User: The target is a PepSY domain-containing protein from Aliiroseovarius, possibly just one domain: MRSTTFCCVTFLTAAPAYAEGRKFECTSVEDGSVIKLWQDAEGRHGHLDTPILSKDAQVLHGLHDKNDDLAAETFLVVDDDTVLTFTIDFKKLTYDMNAKGVINDIDHGTCVELTG
The starting antibody Fv, numbered sequentially along each chain, is: VH: EVQLLESGGGLVQPGGSLRLSCAASGFTVSDNLMSWVRQAPGKGLEWVSSITRYEGNAYYADSVKGRFTISRDNSKNTLYLQMNSLRAEDTAVYYCARLYYPDPSGTVSEPVWGQGTTVTVSS VL: QAVLTQPASLSASPGASASLTCTLRSGYNVGNANVYWYQQKPGSPPQYLLRYYSDSDKQQGSGVPSRFSGSKDASANAGILLISGLQSEDEADYYCMIAKFRIYVFGGGTKLTVL

Folding the sequences together gives this model.
Amino acid sequence: MRSTTFCCVTFLTAAPAYAEGRKFECTSVEDGSVIKLWQDAEGRHGHLDTPILSKDAQVLHGLHDKNDDLAAETFLVVDDDTVLTFTIDFKKLTYDMNAKGVINDIDHGTCVELTG
Amino acid sequence: EVQLLESGGGLVQPGGSLRLSCAASGFTVSDNLMSWVRQAPGKGLEWVSSITRYEGNAYYADSVKGRFTISRDNSKNTLYLQMNSLRAEDTAVYYCARLYYPDPSGTVSEPVWGQGTTVTVSS
Amino acid sequence: QAVLTQPASLSASPGASASLTCTLRSGYNVGNANVYWYQQKPGSPPQYLLRYYSDSDKQQGSGVPSRFSGSKDASANAGILLISGLQSEDEADYYCMIAKFRIYVFGGGTKLTVL
Repeated sequence: MRSTTFCCVTFLTAAPAYAEGRKFECTSVEDGSVIKLWQDAEGRHGHLDTPILSKDAQVLHGLHDKNDDLAAETFLVVDDDTVLTFTIDFKKLTYDMNAKGVINDIDHGTCVELTG
Repeated sequence: EVQLLESGGGLVQPGGSLRLSCAASGFTVSDNLMSWVRQAPGKGLEWVSSITRYEGNAYYADSVKGRFTISRDNSKNTLYLQMNSLRAEDTAVYYCARLYYPDPSGTVSEPVWGQGTTVTVSS
Repeated sequence: QAVLTQPASLSASPGASASLTCTLRSGYNVGNANVYWYQQKPGSPPQYLLRYYSDSDKQQGSGVPSRFSGSKDASANAGILLISGLQSEDEADYYCMIAKFRIYVFGGGTKLTVL
């Protein structure tokens, strides 16, 4: 069924590959660091951006509320030695992060959705 | 009132060891990200180490990695810095700090610093 | 290359203003940083002055006069500490700091002389 769903075989061009969709700004309650993140218009690819880190992410749709509205999303980042999940709860405007691998850590904080 | 009090500094020969202590009052060390920051004579501030409230998660400056170990004793509400294989460039005033804390209302409390303890590494 | 760069010294007259810069290394973005500022006098620990993220997200330290203020220069990738109405007691070392996930980074400090 999935013949060629993986589109780009060459990733030398680091320019934005995706049209922008939803954007968020989150602040860690643990250390006050700020994480900006956005997803493409289709909600499948995303990006995490901090003062020191810029990484592409896969966006996984997680939870829907009883009205079938999307209640949370997870940004998944796979680095060579670490898997990081960053889950935003859209009702509470909070996030939870889990990193597992060479660095094992958790984080949480609050988010705002950025508009226009 | 929130206070941090460092102790355990002193004179030590190169290659020696010291353990610094930081007694905390007014808050619980295990609920916070805690840091050590040092300042060599006539020099600027240098972050040394942080420990998160999550067990086993400690971070170190490259200059001390492998020689220093940050830890805490929750029963004593005390932060530690075990310093091994000391070098002359480790000579500094060492501060214990809580550099970030959002209170339950979401208001970020200002950073808290101890008064410092002096470590001198000299033959 | 240092993550945060501050000029080593700055002089200004009493009553004038001083603008202290804290420039982030290429690859960092000051727009994503909470920039913290500290004052330090000889023999004392650093004293917190303020934090600046944006005009709507900032904090003045307890007892810090309003003549101390923070800002950013996005084109220079820098945080700014402005001290207006300089007084002789403002003579001190000034450090900037940012948080970068569990760790903190300090600038090298600026010695402010009030002549």
Where do they meet?

Expert: The site spans target strands and loops, including an acidic loop at Val29 to Asp31, a strand bearing Asp105 and Asp107, and nonpolar Pro51 and Ile52. Antibody residues are marked VH or VL; the rest are the target's. Every structure, gain, loss and unchanged result here is computed rather than measured.

User: Starting from this baseline, what about VH proline 102 to phenylalanine, VL phenylalanine 101 to glutamine and VL arginine 102 to asparagine?

Expert: Predicted binding is weaker. In the baseline, VH Pro102 rests on Val29, VL Phe101 on Met97 and Asp105, and VL Arg102 forms salt bridges with Asp31, Asp105 and Asp107. The candidate cannot be placed reliably, and the substitutions' effects are inseparable.

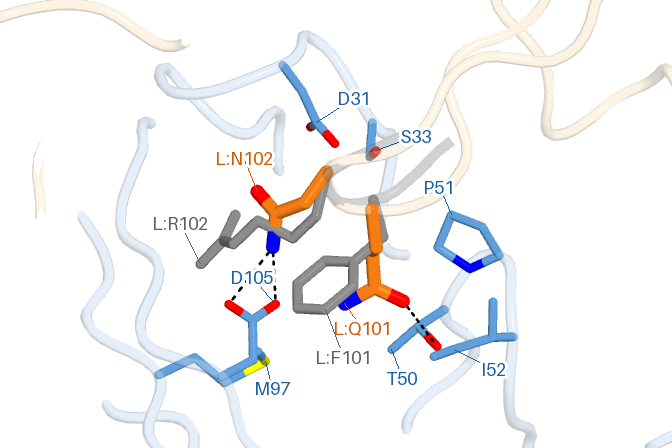
VL phenylalanine 101 to glutamine and VL arginine 102 to asparagine near Met97 and Asp105, with old side chains gray, new orange and target blue. In every panel, a dashed line is a polar contact in that particular model; the description keeps to bonds found in a majority of the models.

User: And VL alanine 99 to asparagine?

Expert: This is predicted to boost binding and becomes the baseline. Either residue only grazes Asp31, Ser33 and Pro51. The VL Gly31 backbone gains a hydrogen bond to Lys36, so the benefit may be indirect.

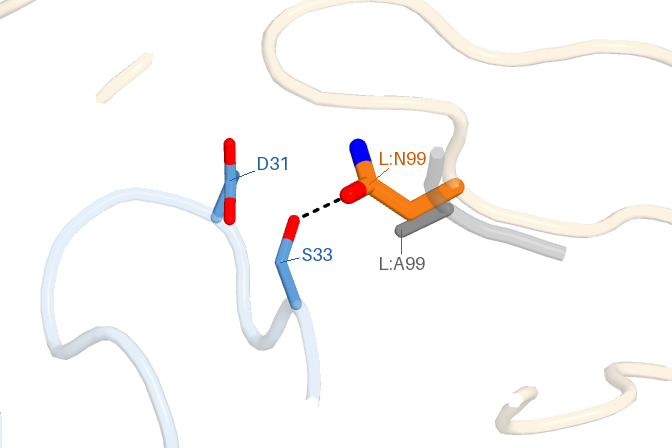
VL alanine 99 to asparagine, near Asp31 and Ser33.

User: VL tyrosine 53 to aspartate?

Expert: Predicted binding is much weaker. The tyrosine hydrogen-bonds to Glu25 and lies against it and Val34. Aspartate's placement is uncertain, but its charge may repel Glu25.

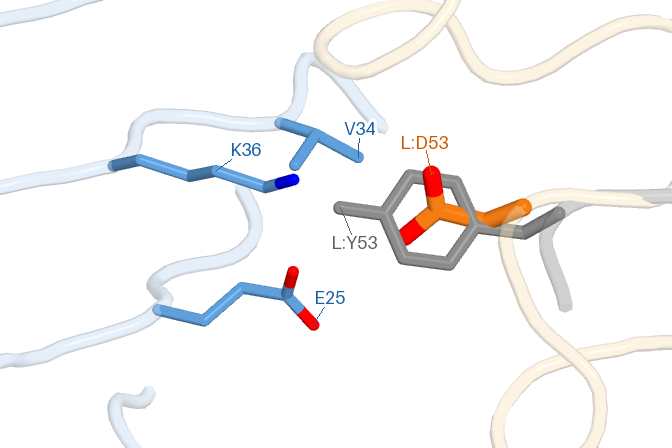
VL tyrosine 53 to aspartate, near Glu25 and Val34.

User: What does VL arginine 102 to tyrosine do?

Expert: It is predicted to diminish binding sharply. Besides its salt bridges, the arginine hydrogen-bonds to the Ile106 backbone. No dependable structure emerges, but neutral tyrosine cannot offset the clustered negative charges.

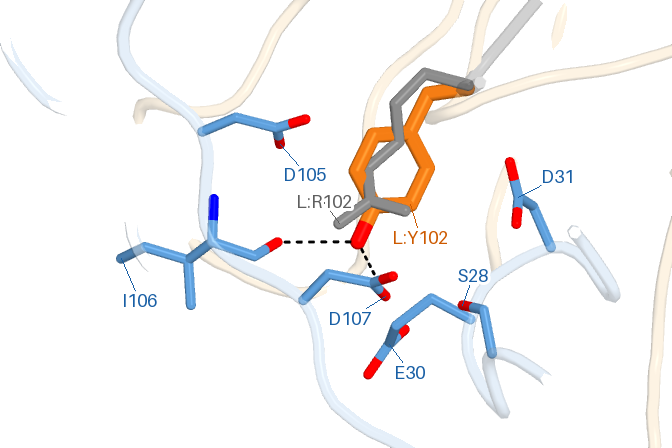
VL arginine 102 to tyrosine, near Asp31, Asp105 and Asp107.

User: VL tyrosine 53 to isoleucine?

Expert: Predicted binding weakens. Isoleucine keeps the Val34 contact but loses Glu25, while VL Asn99 settles against Ser33. A wholly nonpolar side chain may suit Glu25 poorly.

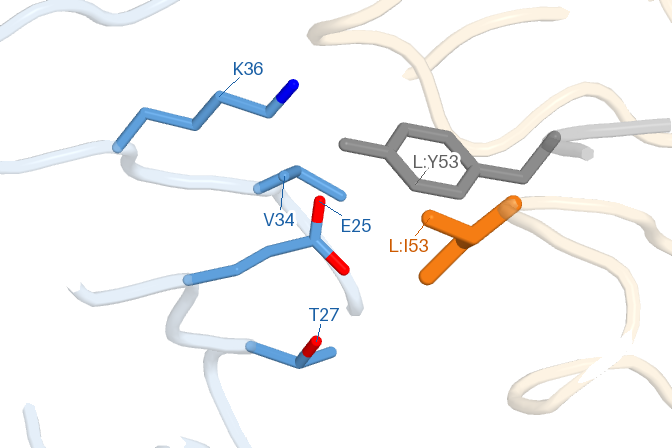
VL tyrosine 53 to isoleucine, near Glu25 and Val34.

User: How about VH tyrosine 54 to tryptophan, VH tyrosine 100 to arginine and VL asparagine 32 to glycine?

Expert: Together they make predicted binding far weaker. The baseline has hydrogen bonds from VH Tyr54 to Glu30, VH Tyr100 to the Ser28 backbone and VL Asn32 to Asp49. Which survive is unclear, as the candidate's fit is unresolved.

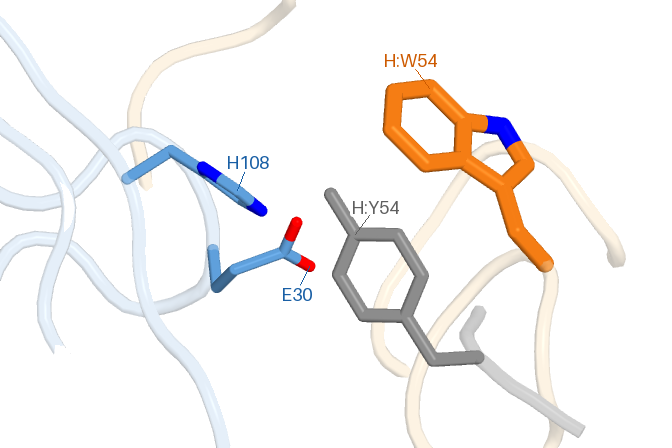
VH tyrosine 54 to tryptophan, overlaid on the baseline pose near Glu30 and His108.

User: VH tyrosine 100 to histidine, VL asparagine 99 to glycine and VL tyrosine 104 to arginine?

Expert: These are predicted to diminish binding greatly. VH Tyr100 covers Val29 through Gly32, VL Tyr104 hydrogen-bonds to the Asp31 backbone, and VL Asn99 sits nearby. The hold on that loop may suffer, though the new contacts are uncertain.

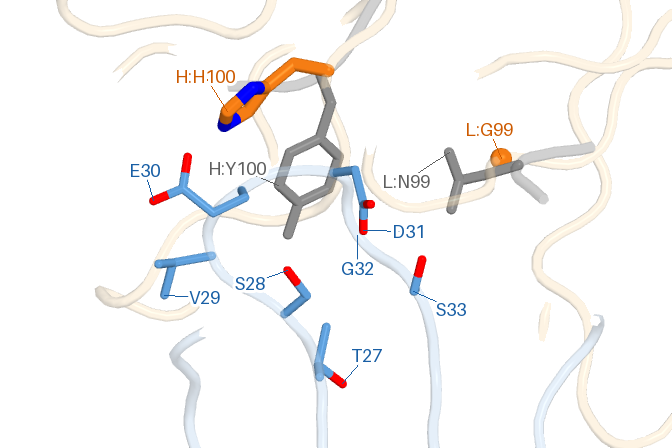
VH tyrosine 100 to histidine and VL asparagine 99 to glycine, overlaid on the baseline pose near Thr27 through Ser33.

User: VH arginine 53 to leucine, VH tyrosine 100 to phenylalanine and VL asparagine 99 to glutamate?

Expert: Predicted binding is far weaker, with no trustworthy arrangement. The candidate removes VH Arg53's salt bridge to Glu30 and the VH Tyr100 hydroxyl, and adds negative charge near Asp31. Any of these could contribute.

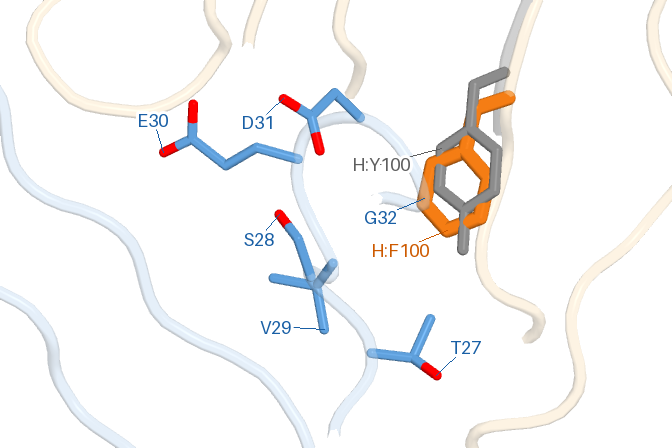
VH tyrosine 100 to phenylalanine, near Ser28 through Gly32.

User: VL arginine 102 to leucine?

Expert: Leucine is predicted to diminish binding severely. Its position is unresolved, but a hydrocarbon cannot replace arginine's salt bridges to the aspartates. As with tyrosine, lost charge is a likely cause.

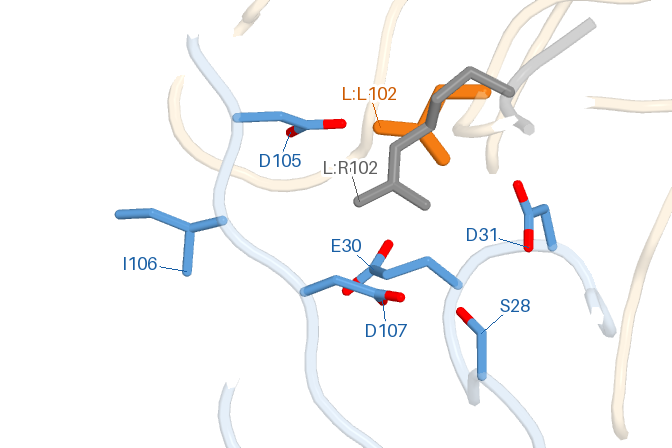
VL arginine 102 to leucine, near Asp31, Asp105 and Asp107.

User: What about VH tyrosine 100 to serine?

Expert: That alone leaves predicted binding much weaker. The complex is uncertain, but serine is probably too short to reach the Ser28 backbone and cover Val29 through Gly32 as tyrosine does.

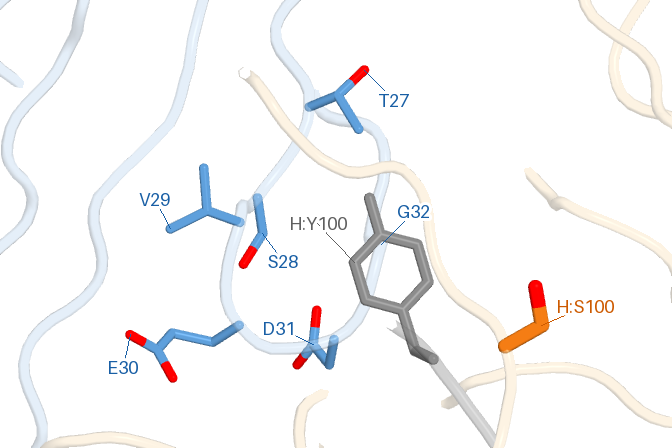
VH tyrosine 100 to serine, overlaid on the baseline pose near Ser28 through Gly32.

User: VH leucine 33 to asparagine, VL tyrosine 53 to aspartate and VL phenylalanine 101 to asparagine?

Expert: Predicted binding is again far weaker. VH Leu33 only skims Glu30 and Asp31, whereas VL Phe101 lies against Met97, Asp105 and Asp107. The new contacts are unknown, but VL Asp53, already damaging alone, could suffice.

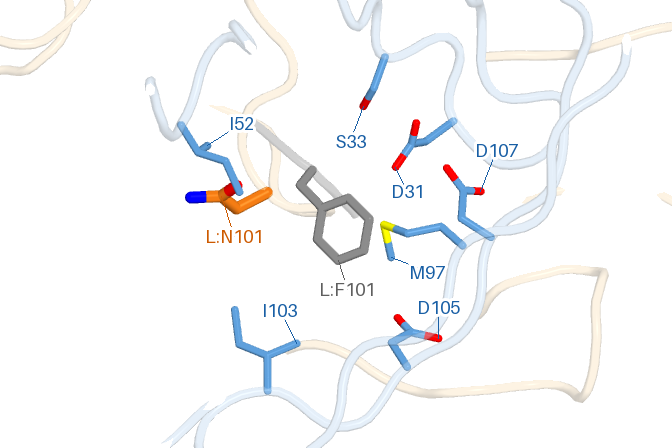
VL phenylalanine 101 to asparagine, overlaid on the baseline pose near Met97 and Asp105.

User: VH tyrosine 59 to phenylalanine, VL phenylalanine 101 to glutamine and VL arginine 102 to glycine?

Expert: The combination is predicted to diminish binding heavily. It strips Asp105 of the VH Tyr59 hydrogen bond, the neighbouring VL Phe101 ring and the VL Arg102 salt bridge. No reliable structure shows what replaces them.

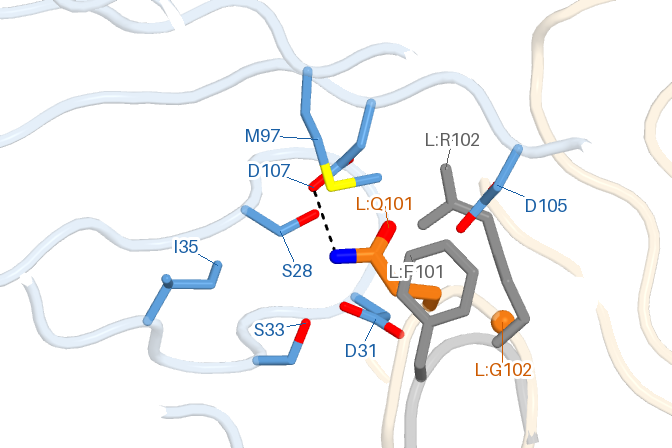
VL phenylalanine 101 to glutamine and VL arginine 102 to glycine, near Met97 and Asp105.

User: VH tyrosine 59 to histidine, VL phenylalanine 101 to histidine and VL tyrosine 104 to isoleucine?

Expert: Predicted binding is much weaker, even with VL Arg102 retained. Isoleucine cannot make tyrosine's hydrogen bond to the Asp31 backbone, and the histidines may fit poorly around Asp105, though the geometry is in doubt.

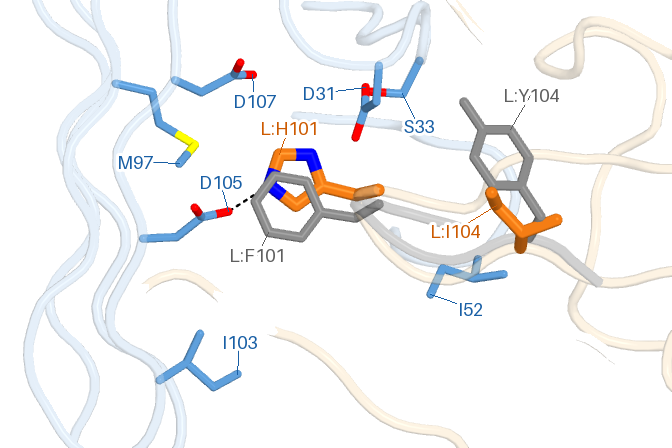
VL phenylalanine 101 to histidine and VL tyrosine 104 to isoleucine, near Asp31 and Met97.

User: VL tyrosine 53 to asparagine?

Expert: Predicted binding is about the same, so the baseline keeps tyrosine. Asparagine hardly reaches Glu25 or Val34, so contacts do not explain this tolerance. Being polar and uncharged may matter more here than having a ring.

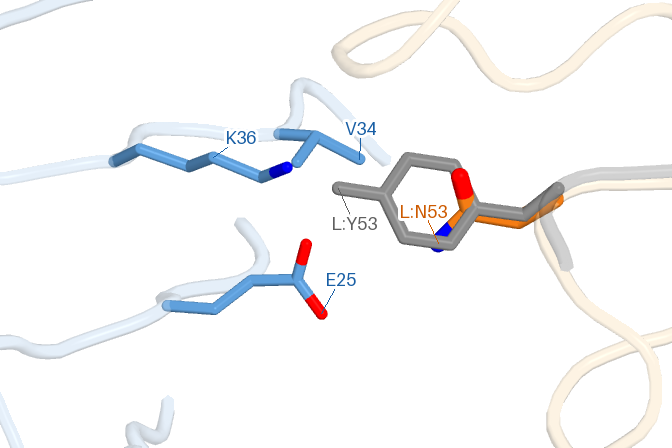
VL tyrosine 53 to asparagine, near Glu25 and Val34.

User: VL lysine 100 to alanine?

Expert: Predicted binding is stronger, making this the baseline. Both residues touch Ile52. VL Asn29 gains a backbone-to-backbone hydrogen bond with Pro51, VL Tyr28 leaves Pro51, and VL Asn32 trades its Asp49 hydrogen bond for one to the Thr50 backbone. The smaller side chain may let that neighbouring VL loop resettle.

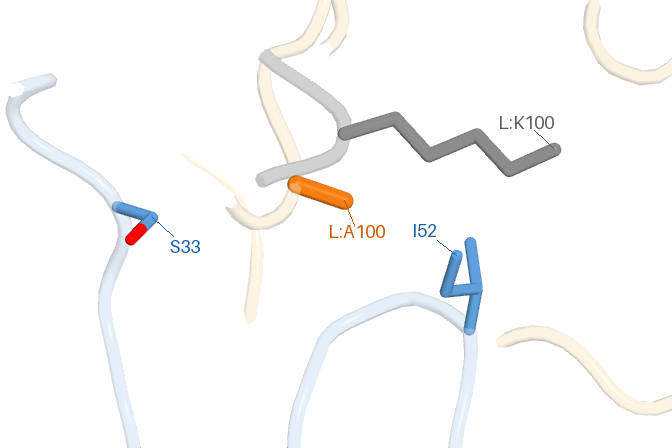
VL lysine 100 to alanine, near Ser33 and Ile52.

User: VL asparagine 34 to valine, VL tyrosine 53 to glycine and VL tyrosine 104 to isoleucine?

Expert: They are predicted to diminish binding greatly. Their respective hydrogen bonds to the Gly32 backbone, Glu25 and the Asp31 backbone disappear. VL Val34 merely brushes the target's Val34, and the other replacements make no lasting contact.

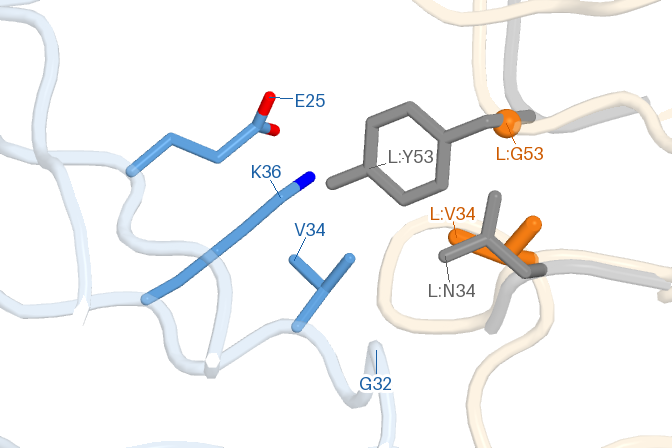
VL tyrosine 53 to glycine and VL asparagine 34 to valine, near Glu25 and Gly32.

User: VH asparagine 57 to isoleucine, VH proline 102 to arginine and VH serine 109 to proline?

Expert: This set is predicted to boost binding and is carried forward. VH Ile57 rests against Asp105 in place of a hydrogen bond, and VH Arg102 keeps the Val29 contact while adding a hydrogen bond to Thr110. Neither residue at VH 109 steadily touches the target. Glu30 gains contacts with VH Leu33, VH Thr52 and the VH Arg53 backbone, while VH Tyr54 releases Glu30 and Ile106. No single substitution can take the credit.

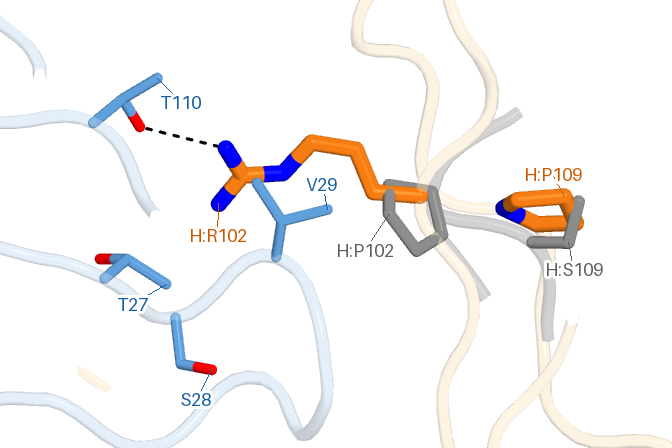
VH proline 102 to arginine and VH serine 109 to proline, shown with Val29 and Thr110.

User: Which candidate is best overall?

Expert: That latest one, combining VL Asn99, VL Ala100, VH Ile57, VH Arg102 and VH Pro109: VH: EVQLLESGGGLVQPGGSLRLSCAASGFTVSDNLMSWVRQAPGKGLEWVSSITRYEGIAYYADSVKGRFTISRDNSKNTLYLQMNSLRAEDTAVYYCARLYYRDPSGTVPEPVWGQGTTVTVSS VL: QAVLTQPASLSASPGASASLTCTLRSGYNVGNANVYWYQQKPGSPPQYLLRYYSDSDKQQGSGVPSRFSGSKDASANAGILLISGLQSEDEADYYCMINAFRIYVFGGGTKLTVL
Its predicted binding is far stronger than the starting design's, with moderate confidence in the interface.

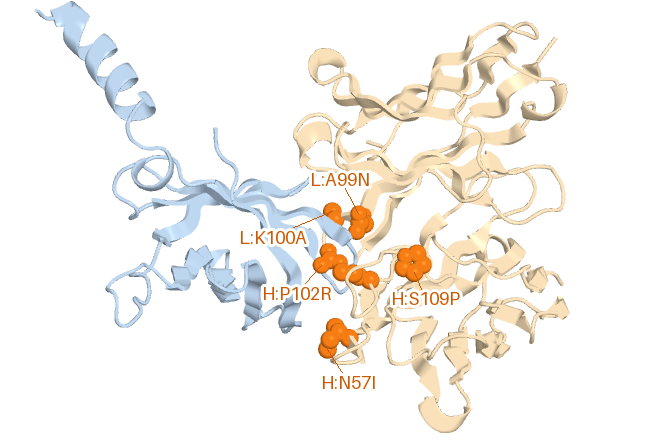
The final complex, with target pale blue, binder pale orange and substituted side chains as orange spheres.

User: What does this target want from a binder?

Expert: The predictions favor positive charge facing its acidic residues, most clearly VL Arg102 among the aspartates, and a broad aromatic side chain, VH Tyr100, over Glu30 to Gly32. VH Arg53's salt bridge, VL Phe101's ring and the hydrogen bonds of VH Tyr59, VL Asn34 and VL Tyr104 also look worth keeping, though that evidence comes only from combined substitutions.

They also favor asparagine at VL 99, a small alanine at VL 100, an uncharged polar residue at VL 53, and VH Ile57, VH Arg102 and VH Pro109 as a group. They disfavor neutralizing VL Arg102, shrinking VH Tyr100 to serine, and placing aspartate or isoleucine at VL 53 beside Glu25.